Substitutions in a minibinder against a Bacteroidota phosphoesterase

The target was a phosphoesterase from Bacteroidota: MKKIGLLSDTHNWWDEKFAKYFSDCDEIWHAGDIGSMELALKFEALGKPFRAVYGNIDDSRVRAAYPETLRFTLEGVDVFMIHIGGSPGRYERKVQSILLMNPPKLFITGHSHILKVIFDKKINGLFINPGAAGKYGIHKVRTLLKFNLSEGNISDLDVIELHDES

The starting minibinder had this sequence: QALEEEEGYDAREVAKVLRQAKGRIRNARKMEESSPEEAAEYLAEVKEAAQELYPKMTPEFIERLFDQAEEMVEEEEEEEQ

Folding the sequences together gives this model.
Amino acid sequence: MKKIGLLSDTHNWWDEKFAKYFSDCDEIWHAGDIGSMELALKFEALGKPFRAVYGNIDDSRVRAAYPETLRFTLEGVDVFMIHIGGSPGRYERKVQSILLMNPPKLFITGHSHILKVIFDKKINGLFINPGAAGKYGIHKVRTLLKFNLSEGNISDLDVIELHDES
Amino acid sequence: QALEEEEGYDAREVAKVLRQAKGRIRNARKMEESSPEEAAEYLAEVKEAAQELYPKMTPEFIERLFDQAEEMVEEEEEEEQ
Repeated sequence: MKKIGLLSDTHNWWDEKFAKYFSDCDEIWHAGDIGSMELALKFEALGKPFRAVYGNIDDSRVRAAYPETLRFTLEGVDVFMIHIGGSPGRYERKVQSILLMNPPKLFITGHSHILKVIFDKKINGLFINPGAAGKYGIHKVRTLLKFNLSEGNISDLDVIELHDES
Repeated sequence: QALEEEEGYDAREVAKVLRQAKGRIRNARKMEESSPEEAAEYLAEVKEAAQELYPKMTPEFIERLFDQAEEMVEEEEEEEQ
């Protein structure tokens, strides 16, 4: 069993609550738009495996350190992560053929800042967008996700809402 | 097997497409239980995706691989019963 902390779209905003809420996680995953190499290094310094993809706002330093896509298997779960991947019914063209012919069990995107967790029967798998973790705009809800991977299954998904000044 | 040798295709790539096609056939059969129309549309989309991912294979050869995969899935599901 592995406990995963997932976030996206930090946009160079660091919150000490990231470290707090992910302290019991085995790995931390970032679905892109990290914001800076300095922020990425704060995640690396937590001493846990850190898996990240770059997003559309990330600069050349971040793009050199992290790939555009990640495809891997952990605890029997086939995972595909990309920042701009679309959503069920509206997947981005660059990933459509892969998702249809060789779908993952878990497909993770960011970019839209819209929290979504939905089973997609066309890929026979779970789609996740964790929403945005960073401070962006006025009256914006920030979110983190935690879930377990074990024996090919995804379970115990928890949505953590972050509030300013709390 | 003789198909990939006569057509000049890489046997490992053909085996990969066959494995993927079997998975897509199993998924389509699940969808068929609730919507035969949706399952048919899904398989058509999957075959187009296969043509994009494996452009060195002709559409006709990909169709034959899907036919073979369907036969294999049918046999495997009968043995599971």

Every structure and every effect on binding described here came from computation, with nothing measured in an experiment.

The first variant carried A44E, in the binder's third helix, where Ala44 had no lasting contact with the target. Predicted binding stayed about the same. The glutamate made no steady contact either, and although the binder's Lys30 gained a hydrogen bond to the target's Asn124, that brought no clear benefit. The starting sequence remained the working design.

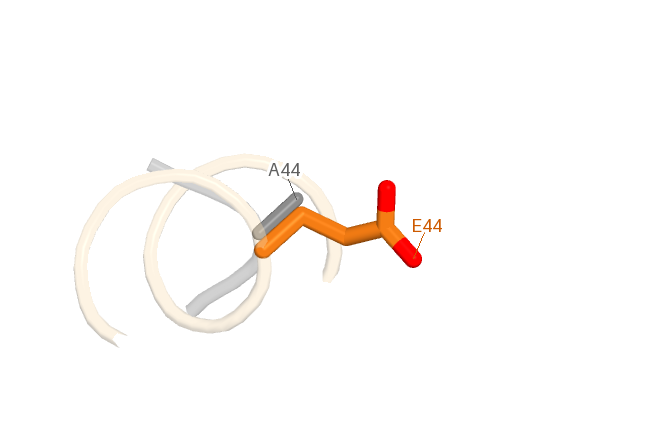
Close-up of A44E, with the old side chain in gray and the new one in orange; target residues, blue when present, are too distant to be drawn here. In every panel, a dashed line is a polar contact in that particular model; only those that persist from model to model count as bonds in the text.

T58S removed a methyl group from Thr58, a binder loop residue that did not engage the target. By the model, this variant was about as likely to bind as the working design. Serine also stayed out of the interface, and it probably served the loop much as threonine had.

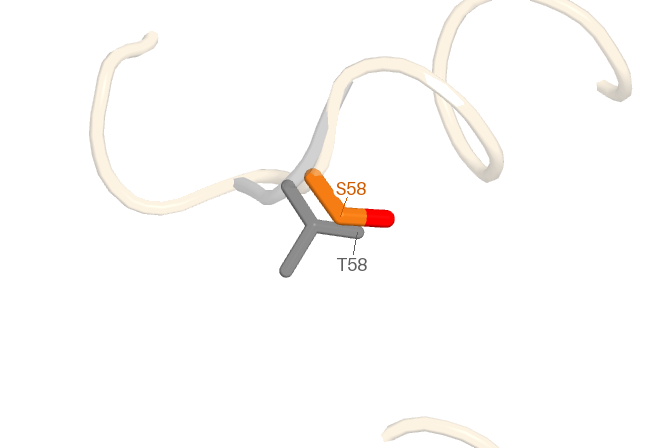
T58S, with no target residue near enough to be drawn.

In the second helix, R24T replaced an arginine that lay against the target's Met101 and Pro103. The substitution was predicted to impair binding severely, and the model could no longer place the binder with confidence. Arginine has a long hydrocarbon stem that can cover nonpolar neighbors. Threonine probably lacked that reach, and its branching near the backbone also suits helices less well.

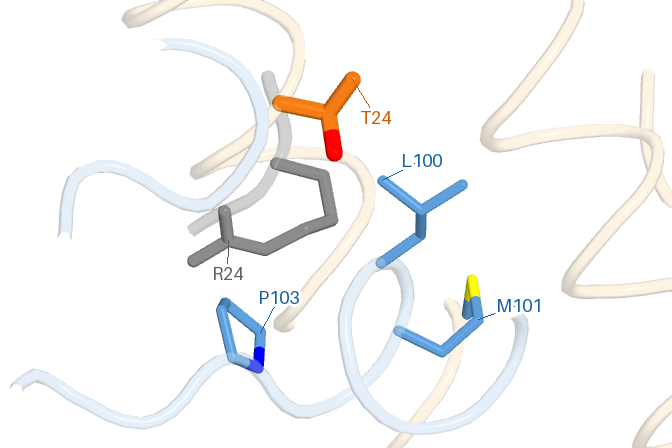
R24T beside the target's Leu100, Met101 and Pro103.

One turn earlier, Q20I put isoleucine in place of a glutamine that touched the target's Met101 and Asn102. This variant was far less likely to bind, by the model. No reliable bound arrangement emerged, so its contacts were unknown. A branched, nonpolar side chain may have been a poor partner for the polar amide of Asn102.

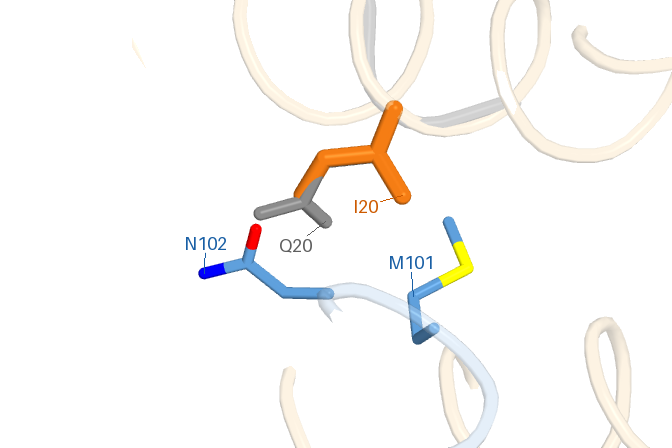
Q20I laid onto the working design's pose, with the target's Met101 and Asn102.

V46M lengthened a third-helix side chain that rested on the target's Leu100. The model predicted a large impairment of binding and gave no trustworthy placement for the binder. Both residues are hydrophobic, so shape was the likelier problem: methionine may not have fitted the space that the compact valine occupied.

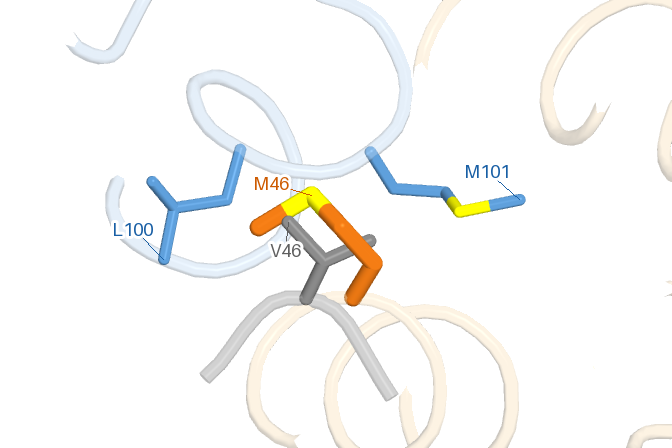
V46M near the target's Leu100 and Met101.

The next substitution, A21V, enlarged a second-helix alanine that only grazed the target's Met101. It was predicted to impair binding. Valine made no more of that contact than alanine had, while the binder's Phe66, in the fourth helix, lost its packing against Met101. The extra bulk may have disturbed how the binder's helices gathered around the methionine.

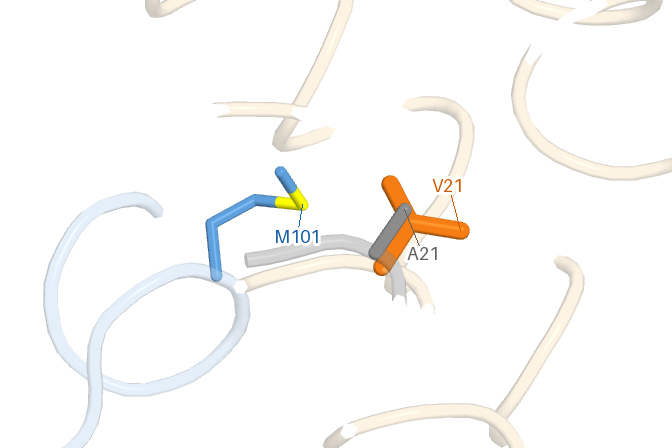
A21V with the target's Met101.

Farther along the second helix, M31D exchanged a methionine with no regular target contact for an aspartate. By the model, binding became much less likely. Asp31 brushed the target's Lys121 without forming a salt bridge, and the binder's Val46 gained contact with the target's Met101. These changes did not explain so large a loss, though aspartate may have weakened the helix.

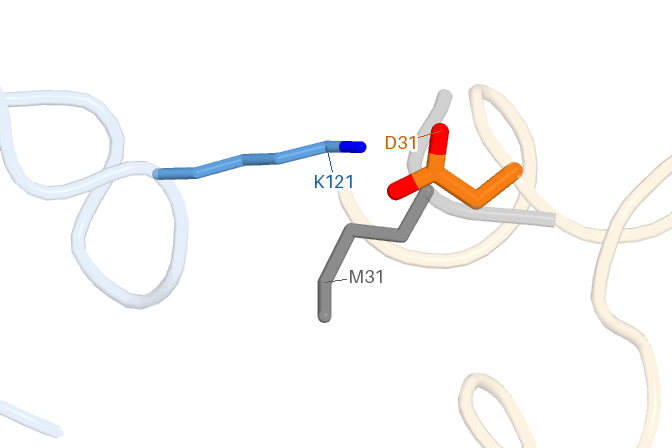
M31D with the target's Lys121.

Q20D placed a shorter, negatively charged residue where the binder's Gln20 met the target's Met101 and Asn102. This was predicted to impair binding, though less sharply than isoleucine had. Asp20 still touched Met101 but no longer touched Asn102. Taken together, the two substitutions suggested that this position benefited from glutamine's combination of length and a neutral, polar tip.

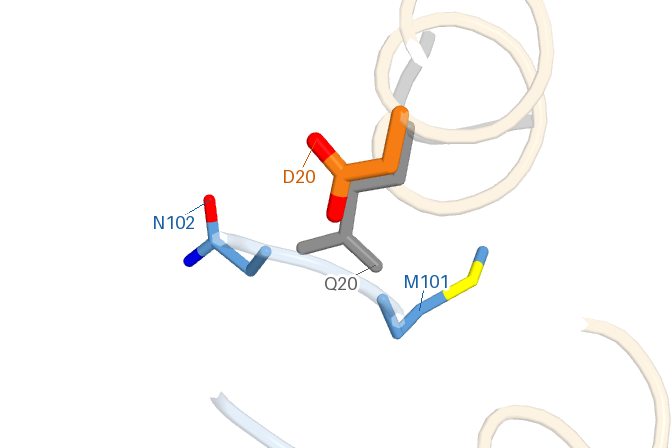
Q20D beside the target's Met101 and Asn102.

A2S added a hydroxyl group in the loop at the binder's N-terminus, where Ala2 lay outside the interface. The prediction for binding was essentially unchanged. Ser2 found no steady partner on the target, and the starting sequence was still the working design.

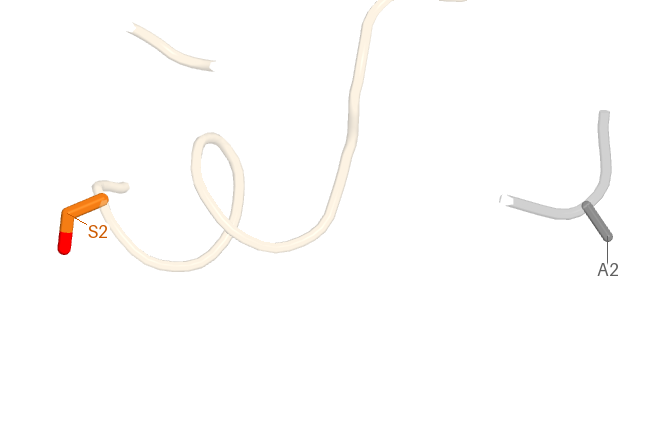
A2S, with the earlier binder laid onto the new pose and no target residue close enough to be drawn.

In the third helix, L53S swapped in serine for a leucine nestled against the target's Ser97, Ile98 and Met101. The model made this variant far less likely to bind and could not settle on a bound position for it. A small polar side chain probably left bare the hydrophobic patch that leucine had covered on the target's helix.

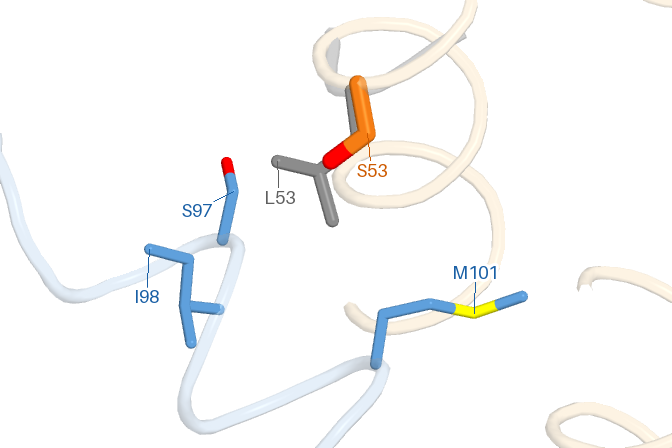
L53S laid onto the working design's pose, with the target's Ser97, Ile98 and Met101.

A turn away, A49Q introduced glutamine where the binder's Ala49 sat against the target's Ser97 and Leu100. Binding was predicted to be strongly impaired, and the modelled complex was too uncertain to yield contacts. Alanine lets helices approach each other closely, so the likely trouble was a lack of room for the longer side chain.

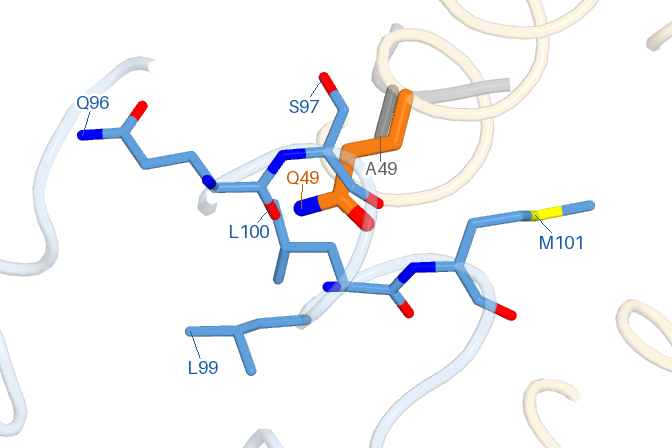
A49Q laid onto the working design's pose, with the target's Gln96, Ser97, Leu99, Leu100 and Met101.

E52D shortened an acidic side chain in the third helix by one carbon. The original Glu52 formed a hydrogen bond with the target's Ser97. The substitution was predicted to improve binding, and this variant became the working design. Asp52 kept the hydrogen bond and also packed against Ser97, suggesting that the shorter, less flexible residue fitted more snugly. The binder's Lys30 gained a hydrogen bond to the target's Asn124 too, but that bond had appeared with A44E without benefit, making it the weaker explanation.

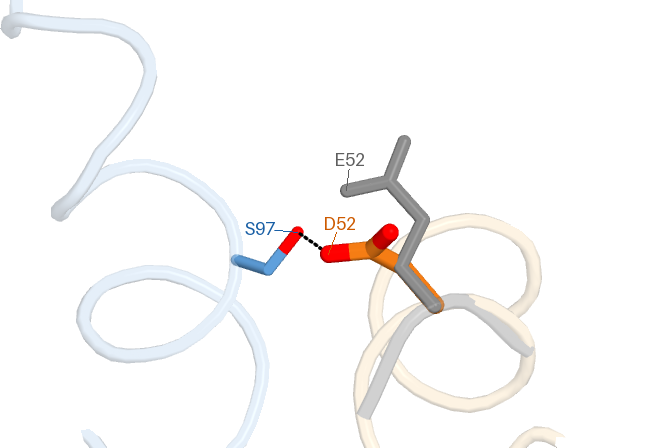
E52D with the target's Ser97.

On this new background, E7G removed the side chain of Glu7, a first-helix residue with no persistent target contact. The variant was less likely to bind, by the model. Gly7 had no such contact either, so the interface offered no explanation. Glycine's flexibility may have loosened the helix.

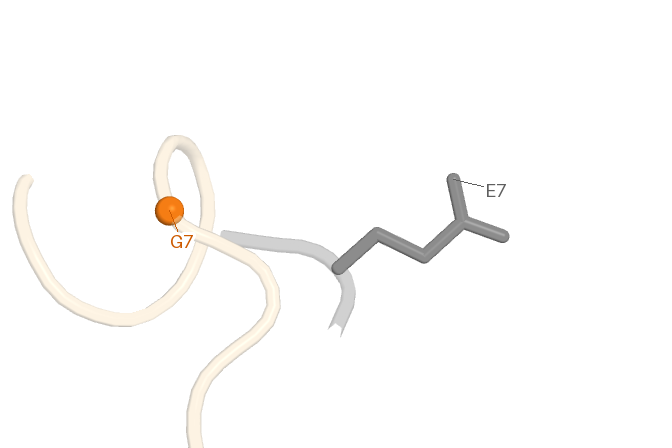
E7G, with the earlier binder laid onto the new pose and no target residue near enough to appear.

E70I traded a charged side chain for a hydrophobic one in the fourth helix, where Glu70 had no steady partner on the target. The model predicted impaired binding. Ile70 also stayed off the target, leaving the cause unclear, although losing a helix-friendly glutamate could have affected the binder's own fold.

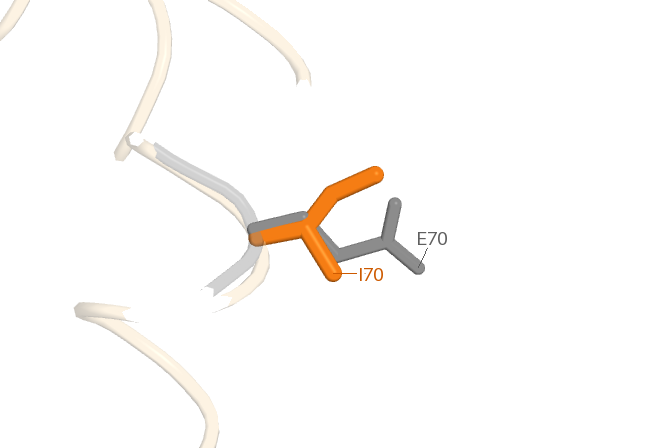
E70I, with no target residue within drawing range.

D52L put leucine in place of the binder aspartate that both touched the target's Ser97 and hydrogen-bonded to it. By the model, the variant was much less likely to bind, and its position on the target became uncertain. Leucine's side chain cannot form the hydrogen bond that glutamate and aspartate had each made, which pointed to a need for a polar partner opposite Ser97. The working design kept Asp52.

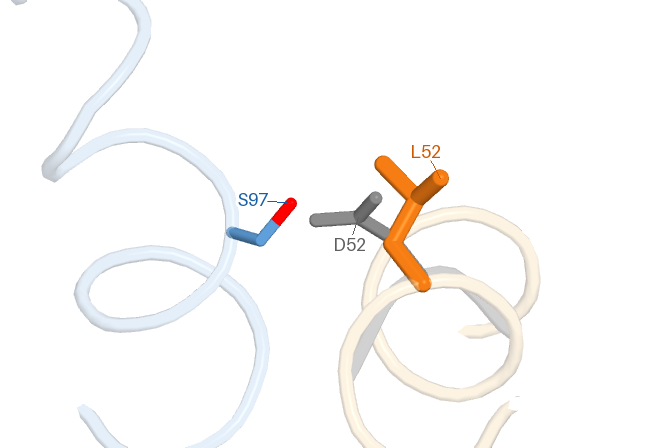
D52L laid onto the working design's pose, with the target's Ser97.

Y42F removed the hydroxyl from Tyr42, a third-helix residue that in the working design leaned on the target's Lys122. The variant was more likely to bind, by the model, and Y42F joined E52D in the working design. Phe42 preserved the packing on Lys122, and the binder's Arg24 and Asn27 gained hydrogen bonds to that lysine's backbone. Meanwhile, the target's Asn124 lost its contact with Asn27 and its hydrogen bond to the binder's Lys30. Dropping the hydroxyl may have let the second helix settle more favorably against the target's loop.

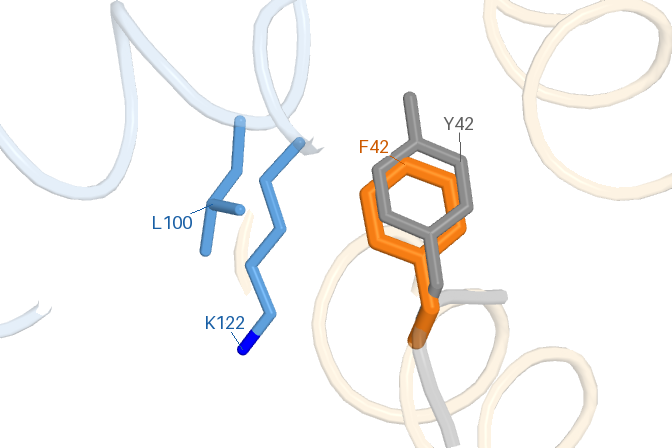
Y42F beside the target's Leu100 and Lys122.

E75A trimmed a fourth-helix glutamate that took no steady part in the interface. Predicted binding hardly moved, and the substitution was not carried forward. Ala75 likewise made no lasting contact, and alanine probably maintained the helix well.

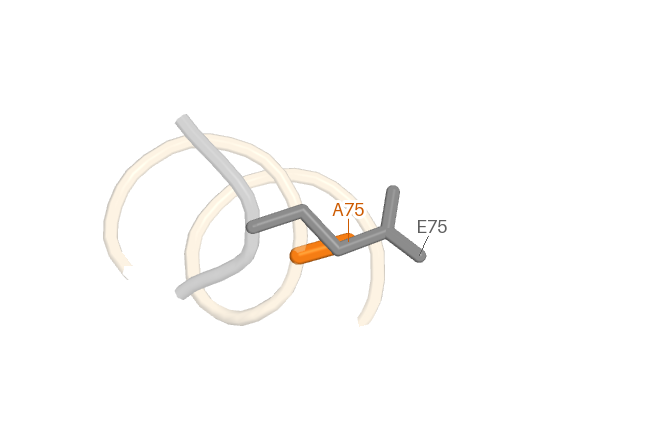
E75A, with no target residue close enough to be shown.

V17W introduced a large aromatic ring in the second helix, where Val17 only skimmed the target's Met101. The model rated binding about as likely as before, so the working design kept valine. Tryptophan also made only glancing contact, perhaps because its ring pointed away from the interface. The binder's Gln20 lost its packing on Met101 at no clear cost, hinting that its contact with the target's Asn102 mattered more.

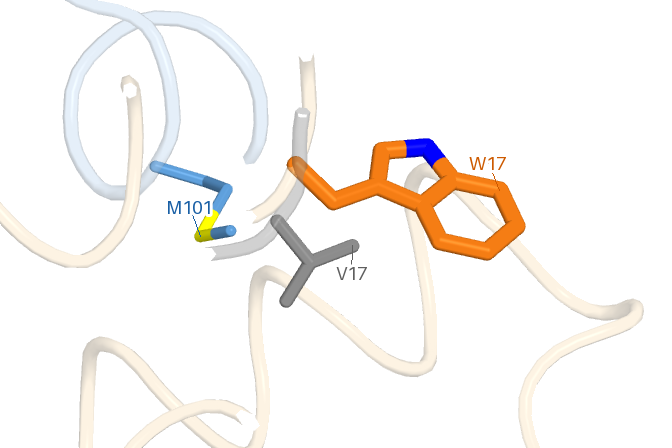
V17W with the target's Met101.

The best design overall combined E52D and Y42F. Its modelled interface was confident, and it was predicted to bind far better than the starting minibinder.

Its sequence was: QALEEEEGYDAREVAKVLRQAKGRIRNARKMEESSPEEAAEFLAEVKEAAQDLYPKMTPEFIERLFDQAEEMVEEEEEEEQ

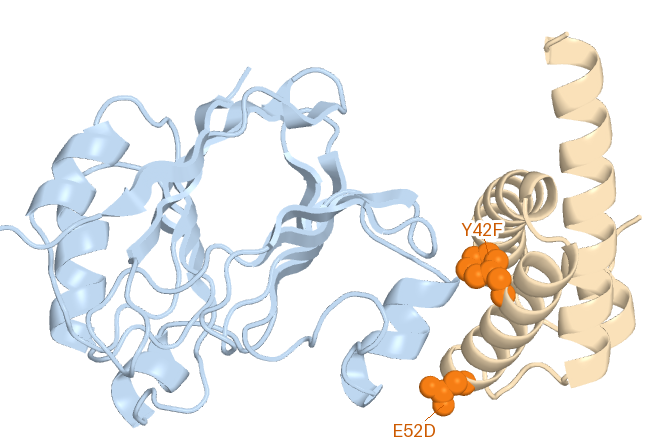
The whole final complex, with the target in pale blue, the binder in pale orange and the side chains changed by Y42F and E52D as orange spheres.

Against the target's helix from Ser97 to Met101, the predictions favored a closely fitted, mostly nonpolar surface. The binder's Leu53 supplied hydrophobic bulk, Ala49 allowed a close approach, and Ala50 and Phe66, neither of which was varied, helped surround Met101. At the edges, the model preferred a short hydrogen-bonding aspartate at binder position 52 facing the target's Ser97, a neutral glutamine at 20 reaching Asn102, and a long arginine at 24 lying across Met101 and Pro103.

At the target's Lys121 and Lys122 loop, the favored arrangement combined a phenylalanine at binder position 42, a salt bridge from the binder's Glu45 to Lys122, and hydrogen bonds from its Arg24 and Asn27 to the loop's backbone. The predictions argued against larger residues at binder positions 21, 46 and 49, small polar ones at 24 and 53, and branched hydrophobic ones at 20 and 52. They also disfavored Gly7, Asp31 and Ile70 in the binder's helices, so even positions with little or no target contact called for care.